Editing a nanobody against an SprT-like protein

The starting design is a nanobody that rests against a helix, a loop and neighbouring strands of its target, a Pseudomonadota protein of the SprT-like family.

Target: MKKKKIVKDSYIVRTKKRILRDTIETEKKYTTNFKDIRNYFKIFNKSLFNNKLNPFNDVMIKRIVRGSGQCVEYISYRKGTNKFVLEMMPKYKNKMEFLNTLSHEMVHLWQQTIKKDTGNHNKLFFSFRNKFKRLNLKLSY

Starting nanobody: QVQLQESGGGLVQAGGSLRLSCAASGNIFNINNMGWYRQAPGKEREFVAAINTLEFTFYADSVKGRFTISRDNAKNTVYLQMNSLKPEDTAVYYCASGFGRYWGQGTQVTVSS

Here is the predicted structure of the unmutated complex.
Amino acid sequence: MKKKKIVKDSYIVRTKKRILRDTIETEKKYTTNFKDIRNYFKIFNKSLFNNKLNPFNDVMIKRIVRGSGQCVEYISYRKGTNKFVLEMMPKYKNKMEFLNTLSHEMVHLWQQTIKKDTGNHNKLFFSFRNKFKRLNLKLSY
Amino acid sequence: QVQLQESGGGLVQAGGSLRLSCAASGNIFNINNMGWYRQAPGKEREFVAAINTLEFTFYADSVKGRFTISRDNAKNTVYLQMNSLKPEDTAVYYCASGFGRYWGQGTQVTVSS
């Protein structure tokens, strides 16, 4: 039965078209906002993670000393319950860099919460490269 | 400094509903995750529900499908709608922010059979 494959391919194509439309202005600086983070988290969760990824426990927009985004693990001092916080910069070169950063940090969340991995840029992390390419996203260090 | 004020607790019969509110004030720019915990007599405080800045929600398995957390960012207030209440839901309910960094004083919920 190829019915499910056709529907999934159509969704991936539609998602790619949305990303291309939303990132057409490559020379316009992008100001990060919570609405876009929320909307694209849902889109990427479905298209990259089959809706299996739990949300970040919190999200902060703040200046970051190294890199363009972070998936920060907070160790609970009371009961060893780890929390994961997404940190995103207030501005990006363009919206494509914002989307690449968000999806990159979601792979780290997947590594640490679903796969129970260290969150390094390793073979497991880069196993998402083909999925990213299908959506016109770049997965890099 | 953040202050959290709970309201809406009370006595209700099994199968009933209550809506708890938690208003946040003070320096709230650094407290994005808000949630509810509860503590029954003789038991440890346990997680009930949380909502992050993006309005994604988290629930303990024991309350999924019965409780709904929401927030009104204009009022800096978080709500817990509790439906289909059971006697085992009886506890002091605490509002929390910052993953337990800030706590309210608690509100009693008592569910009679």

Nothing here has been made or tested, and all structures and binding effects are predictions. Numbering runs sequentially along each chain, without an antibody scheme.

The binder's CDR2 lays Thr53, Leu54 and Phe56 against the target helix spanning Phe34 to Lys42. In CDR1, Asn32 and Asn33 meet the target around Asp58, while Phe99 in CDR3 reaches the target's Asn57, Lys83 and Val85. This design is our first lead, and every edit is to the binder.

We begin with glycine in place of Asn30, which has no steady contact, and proline in place of Thr53, which touches the target's Phe34 and hydrogen-bonds to Asp58. Does this tend to improve or spoil binding?

Result: It tends to improve predicted binding, and this candidate becomes the current lead. Pro53 gives up the hydrogen bonds but packs against the target's Phe34, Asp58 and Val59, while Gly30 stays clear and the binder's Asn32 loosens its contact. Proline may suit this partly greasy spot, though the edits cannot be credited separately.

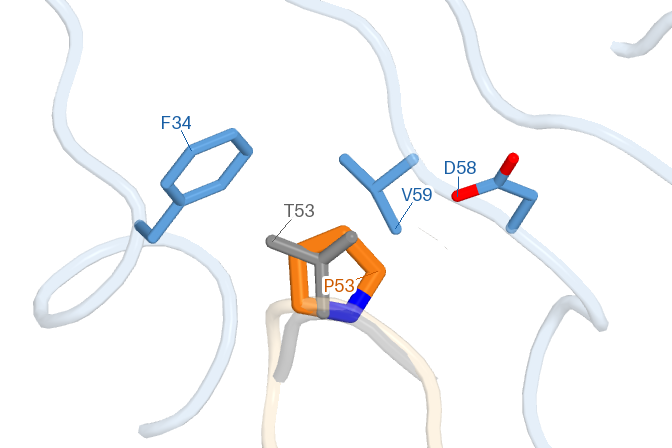
Proline in place of Thr53 beside target Phe34, Asp58 and Val59, with the old side chain gray, the new orange and the target blue. These views use one predicted model apiece and draw its polar contacts as dashes; only those that persist from model to model count as bonds in the text.

Now put glycine in place of both that Pro53 and Glu55, which grazes the target's Arg38. Tighter or looser?

Result: Much looser, by prediction, with no reliable pose. Two glycines probably remove packing and leave CDR2 too flexible.

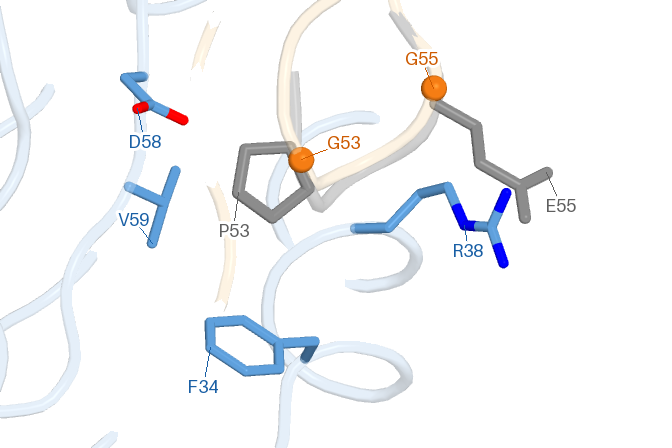
Glycines in place of Pro53 and Glu55, with target Phe34, Arg38, Asp58 and Val59.

Take serine in place of Asn32, which only brushes the target, and glycine in place of Leu54, which nestles among the target's Phe34, Ile37, Arg38 and Val59. What happens to binding?

Result: Predicted binding deteriorates sharply, and the pose becomes uncertain. Emptying the leucine's hydrophobic pocket is the likelier cause.

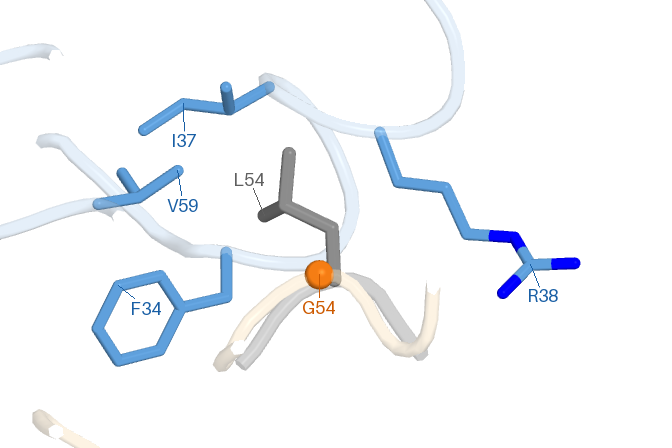
Glycine in place of Leu54, overlaid on the earlier pose, with target Phe34, Ile37, Arg38 and Val59.

Consider isoleucine in place of Leu54, in that pocket, and tyrosine in place of Phe58, which lies on the target's Pro55 and Asn57. How does predicted affinity change?

Result: It falls steeply. Ile54 keeps the same neighbours but loses a backbone hydrogen bond to the target's Arg38, and Tyr58 trades packing for hydrogen bonds to the backbone of the target's Pro55 and Phe56. Either altered branching or the added hydroxyl could be responsible.

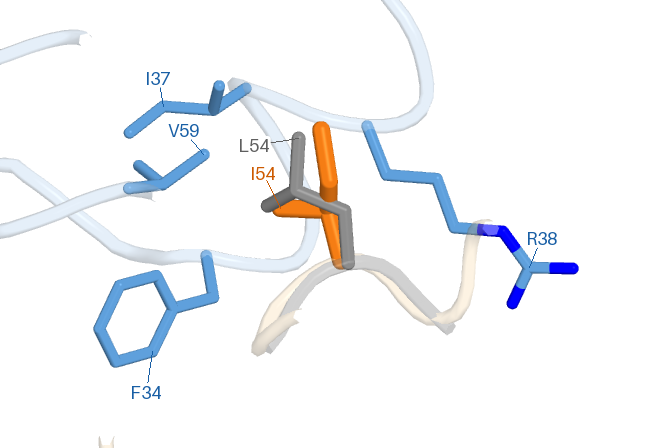
Isoleucine in place of Leu54, with target Phe34, Ile37, Arg38 and Val59.

Does glycine's polar, longer relative glutamine, alone in place of the pocket's Leu54, raise binding?

Result: It doesn't; predicted binding drops far, and no convincing pose emerges. An amide is probably a poor match for these hydrophobic walls.

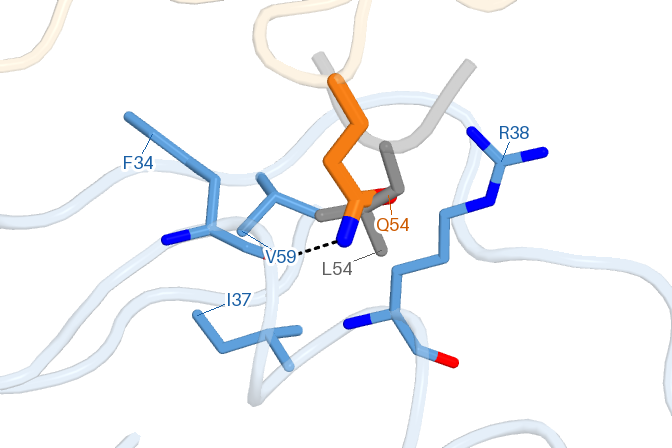
Glutamine in place of Leu54, with target Phe34, Ile37, Arg38 and Val59.

Ile28 in CDR1 makes no lasting contact. Would threonine in its place tend to improve or spoil binding?

Result: It seems to do neither in the prediction, and the current lead stays. Thr28 is likewise out of touch with the target.

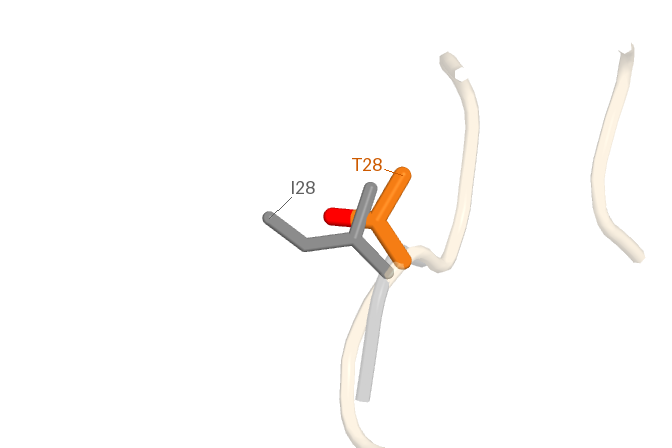
Threonine in place of Ile28, with no target residue near enough to draw.

Try leucine in place of Pro53, beside the target's Phe34, Asp58 and Val59, with valine in place of Phe99, which spreads over the target's Asn57, Asp58, Tyr74, Lys83 and Val85. Tighter or looser?

Result: Far looser, as modelled, with no dependable pose. Leucine may crowd its site, valine may fall short, or both.

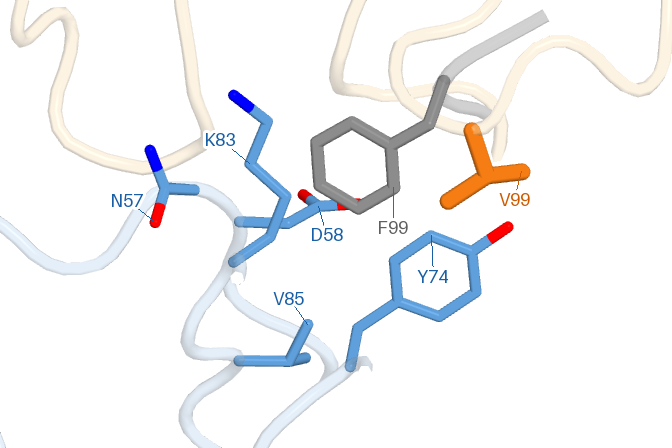
Valine in place of Phe99, overlaid on the earlier pose, with target Asn57, Asp58, Tyr74, Lys83 and Val85.

Next comes tyrosine in place of Phe56, which rests on the target's Phe41, Lys42 and Pro55, with asparagine in place of the broadly packed Phe99. What happens to binding?

Result: It probably deteriorates. Tyr56 loses the target's Lys42, Asn99 merely skims the target's Tyr74, and the binder's Pro53 and Phe58 also shed contacts. Reduced packing is a plausible reason.

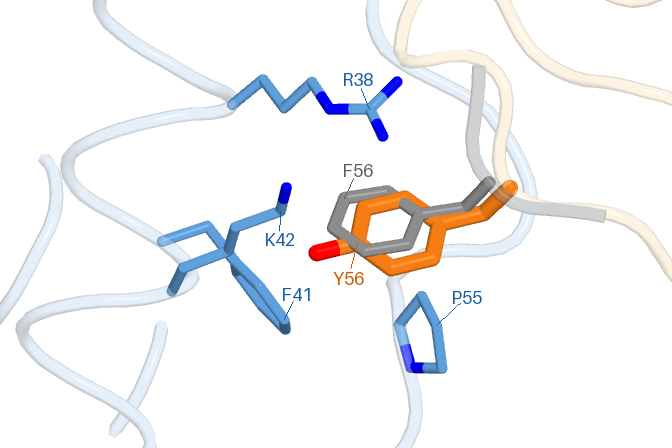
Tyrosine in place of Phe56, with target Arg38, Phe41, Lys42 and Pro55.

How does predicted affinity respond to leucine in place of Glu55, at the fringe of the target's Arg38?

Result: It holds steady, so the edit is not kept. Leu55 touches that arginine just as lightly, suggesting the charge matters little here.

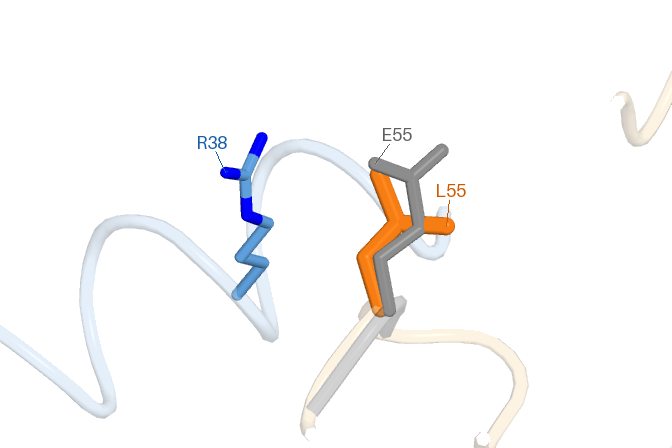
Leucine in place of Glu55, with target Arg38.

Asn33 hydrogen-bonds to the target's Asn57 backbone and sits against Asp58, while Gly98 has no steady partner. Does alanine in place of Asn33, with arginine in place of Gly98, raise binding?

Result: It does, by prediction, and both edits enter the current lead. Ala33 loses the bond to the target's Asn57 but keeps its packing and backbone hydrogen bond with Asp58. Arg98 lightly touches the target's Asp58 and Met60. Positive charge near the aspartate may help, but neither edit is isolated.

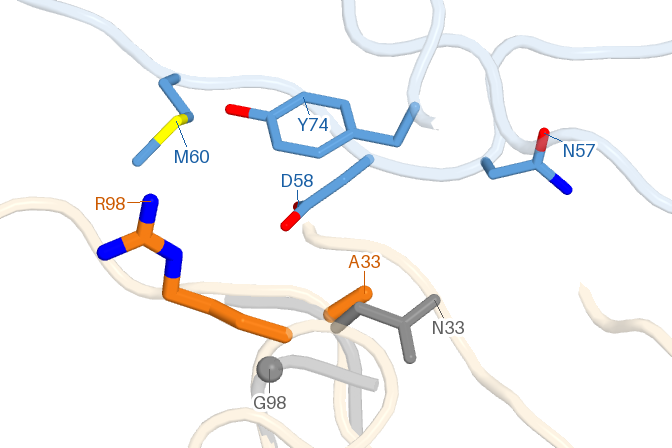
Alanine in place of Asn33 and arginine in place of Gly98, with target Asn57, Asp58, Met60 and Tyr74.

Pro53 now leans on the target's Phe34 and Asp58. Would phenylalanine in its place tend to improve or spoil binding?

Result: It is predicted to spoil it badly, leaving no trustworthy pose. The site probably lacks room for a large ring, and the loop may miss proline's rigidity.

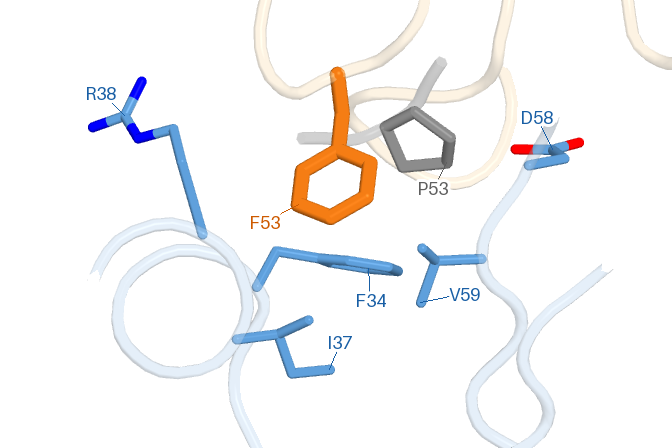
Phenylalanine in place of Pro53, with target Phe34, Ile37, Arg38, Asp58 and Val59.

Asn32 just brushes the target's Asp58 and Met60. Tighter or looser with glycine in its place?

Result: Tighter, as computed, making this the current lead. Gly32 itself makes only faint contact, but Arg98 now settles onto the target's Met60, while the binder's Pro53, Phe56 and Phe58 each give up some packing. The contacts do not clearly explain the gain.

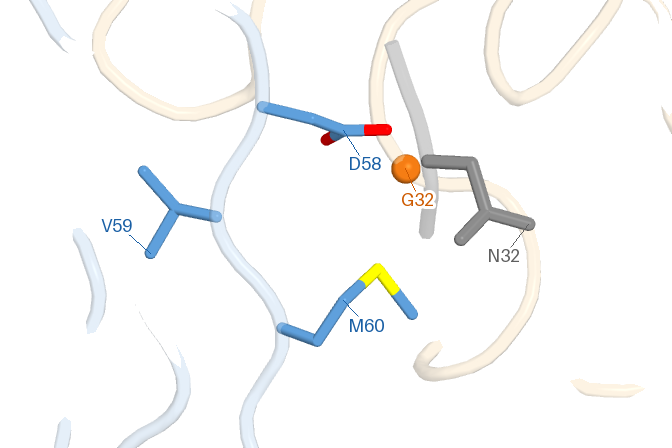
Glycine in place of Asn32, with target Asp58, Val59 and Met60.

What happens with asparagine in place of both Phe56, on the target's Phe41, Lys42 and Pro55, and Phe99, on the target's Asn57 and Lys83?

Result: Predicted binding deteriorates greatly. Asn56 keeps only the target's Pro55, and Asn99 scarcely reaches Val85. Small amides probably cannot cover the surfaces the rings did.

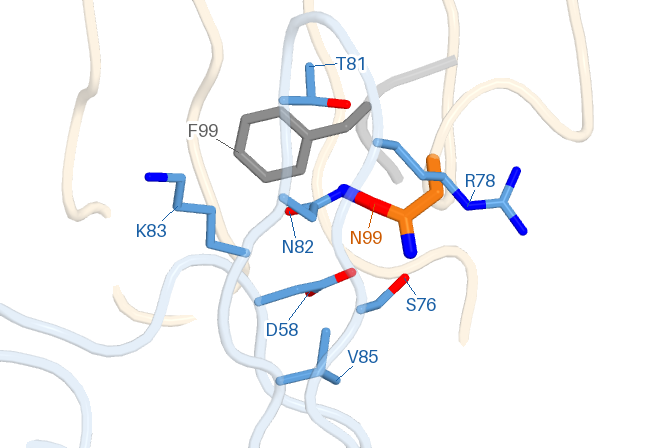
Asparagine in place of Phe99, with target residues including Asp58, Lys83 and Val85.

Gly32 hovers by the target's Asp58, Val59 and Met60. How does predicted affinity change with arginine in its place?

Result: It holds steady, and glycine stays. Arg32 forms a salt bridge with the target's Asp58 and packs against Met60, and other binder residues gain contacts, but Arg98 loses its hold on Met60. The gains and the loss may cancel.

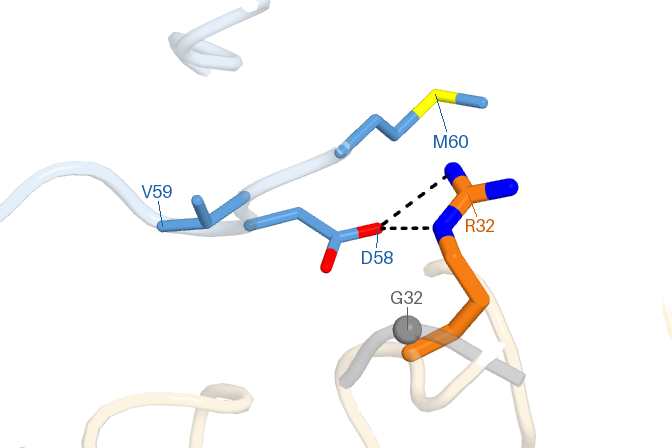
Arginine in place of Gly32, with target Asp58, Val59 and Met60.

Does lysine in place of Arg98, which lies against the target's Met60, raise binding?

Result: It doesn't; it lowers predicted binding. Lys98 only grazes the target's Asp58 and Met60. Since the charge is unchanged, arginine's reach and flat guanidinium group are likely what count.

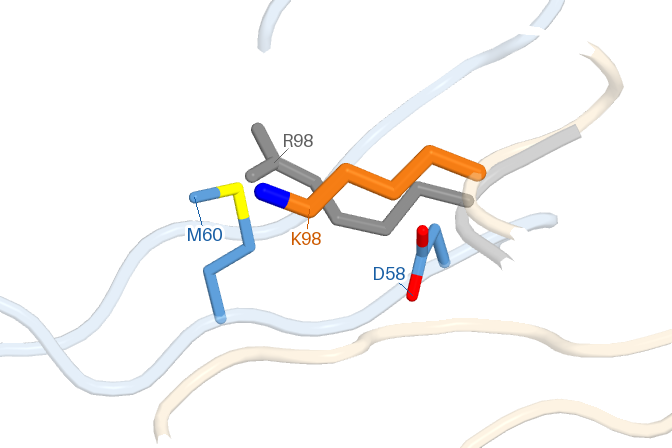
Lysine in place of Arg98, with target Asp58 and Met60.

Take proline in place of Ala33, whose backbone bonds to the target's Asp58, and asparagine in place of Arg98, on the target's Met60. Does this tend to improve or spoil binding?

Result: It spoils predicted binding severely, despite some added packing elsewhere. Pro33 still touches the target's Asp58 but has no backbone NH to donate, and the hydrogen bond disappears. Asn98 finds no steady partner. Both losses may contribute.

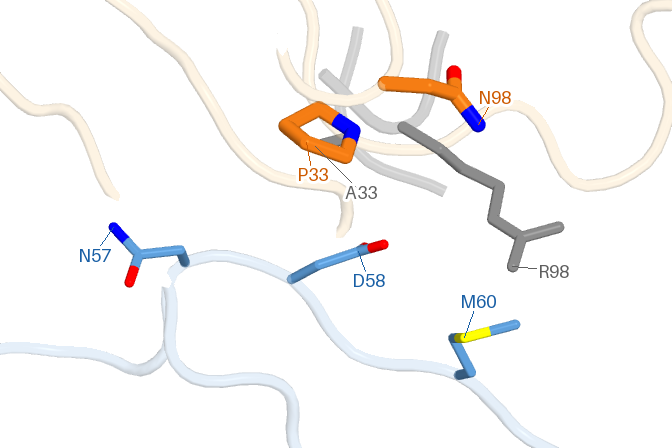
Proline in place of Ala33 and asparagine in place of Arg98, with target Asn57, Asp58 and Met60.

Asn52 hydrogen-bonds to the backbone of the target's Phe56, and Leu54 fills its pocket. Tighter or looser with glutamine in place of Asn52 and valine in place of Leu54?

Result: Much looser, by prediction. Gln52 keeps the bond and adds contact with the target's Asn57, but Val54 no longer reaches the target's Val59. An underfilled pocket is a likely cause, though glutamine may share the blame.

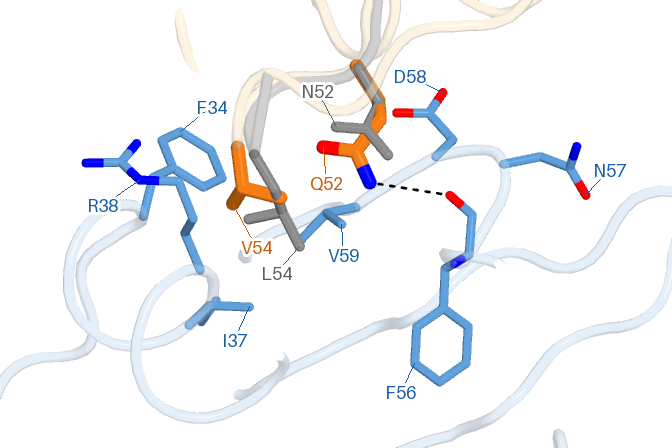
Valine in place of Leu54 and glutamine in place of Asn52, with target residues including Phe34, Phe56, Asn57 and Val59.

The best design overall carries Gly30, Gly32, Ala33, Pro53 and Arg98, and is predicted to bind far better than the start.

Final nanobody: QVQLQESGGGLVQAGGSLRLSCAASGNIFGIGAMGWYRQAPGKEREFVAAINPLEFTFYADSVKGRFTISRDNAKNTVYLQMNSLKPEDTAVYYCASRFGRYWGQGTQVTVSS

Its confidently modelled interface also shows Phe29 against the target's Ile61, and Glu55 in a salt bridge with the target's Arg38.

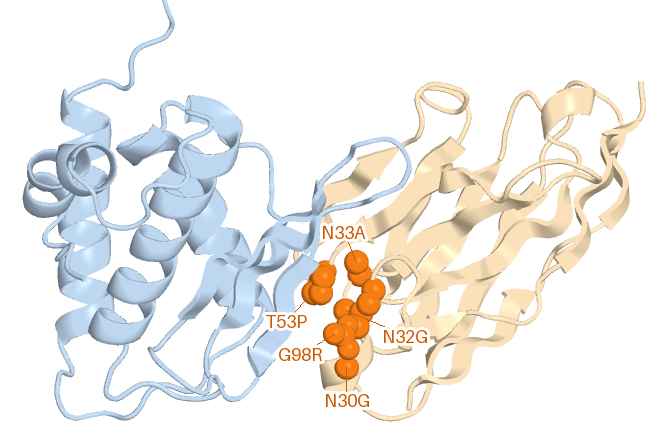
The final complex, target pale blue and binder pale orange, with side chains that differ from the start as orange spheres.

What does this target want? The predictions favor leucine at binder position 54, filling the pocket of the target's Phe34, Ile37, Arg38 and Val59, with a compact proline beside it at 53. They favor phenylalanines at 56, against the target's Phe41, Lys42 and Pro55, and at 58 and 99, near the target's Asn57, although these were only changed alongside other edits. The favored design also keeps Asn52 bonded to the target's backbone, a backbone hydrogen bond from Ala33 to the target's Asp58, and Arg98 on the target's Met60. Glycine or arginine serves at 32, while 28 and 55 tolerate some change.

The predictions argue against bulk at 53, polar or smaller residues at 54, trading the aromatic rings for small side chains, and shortening Arg98. Proline at 33 is suspect too, and an extra salt bridge need not improve predicted binding.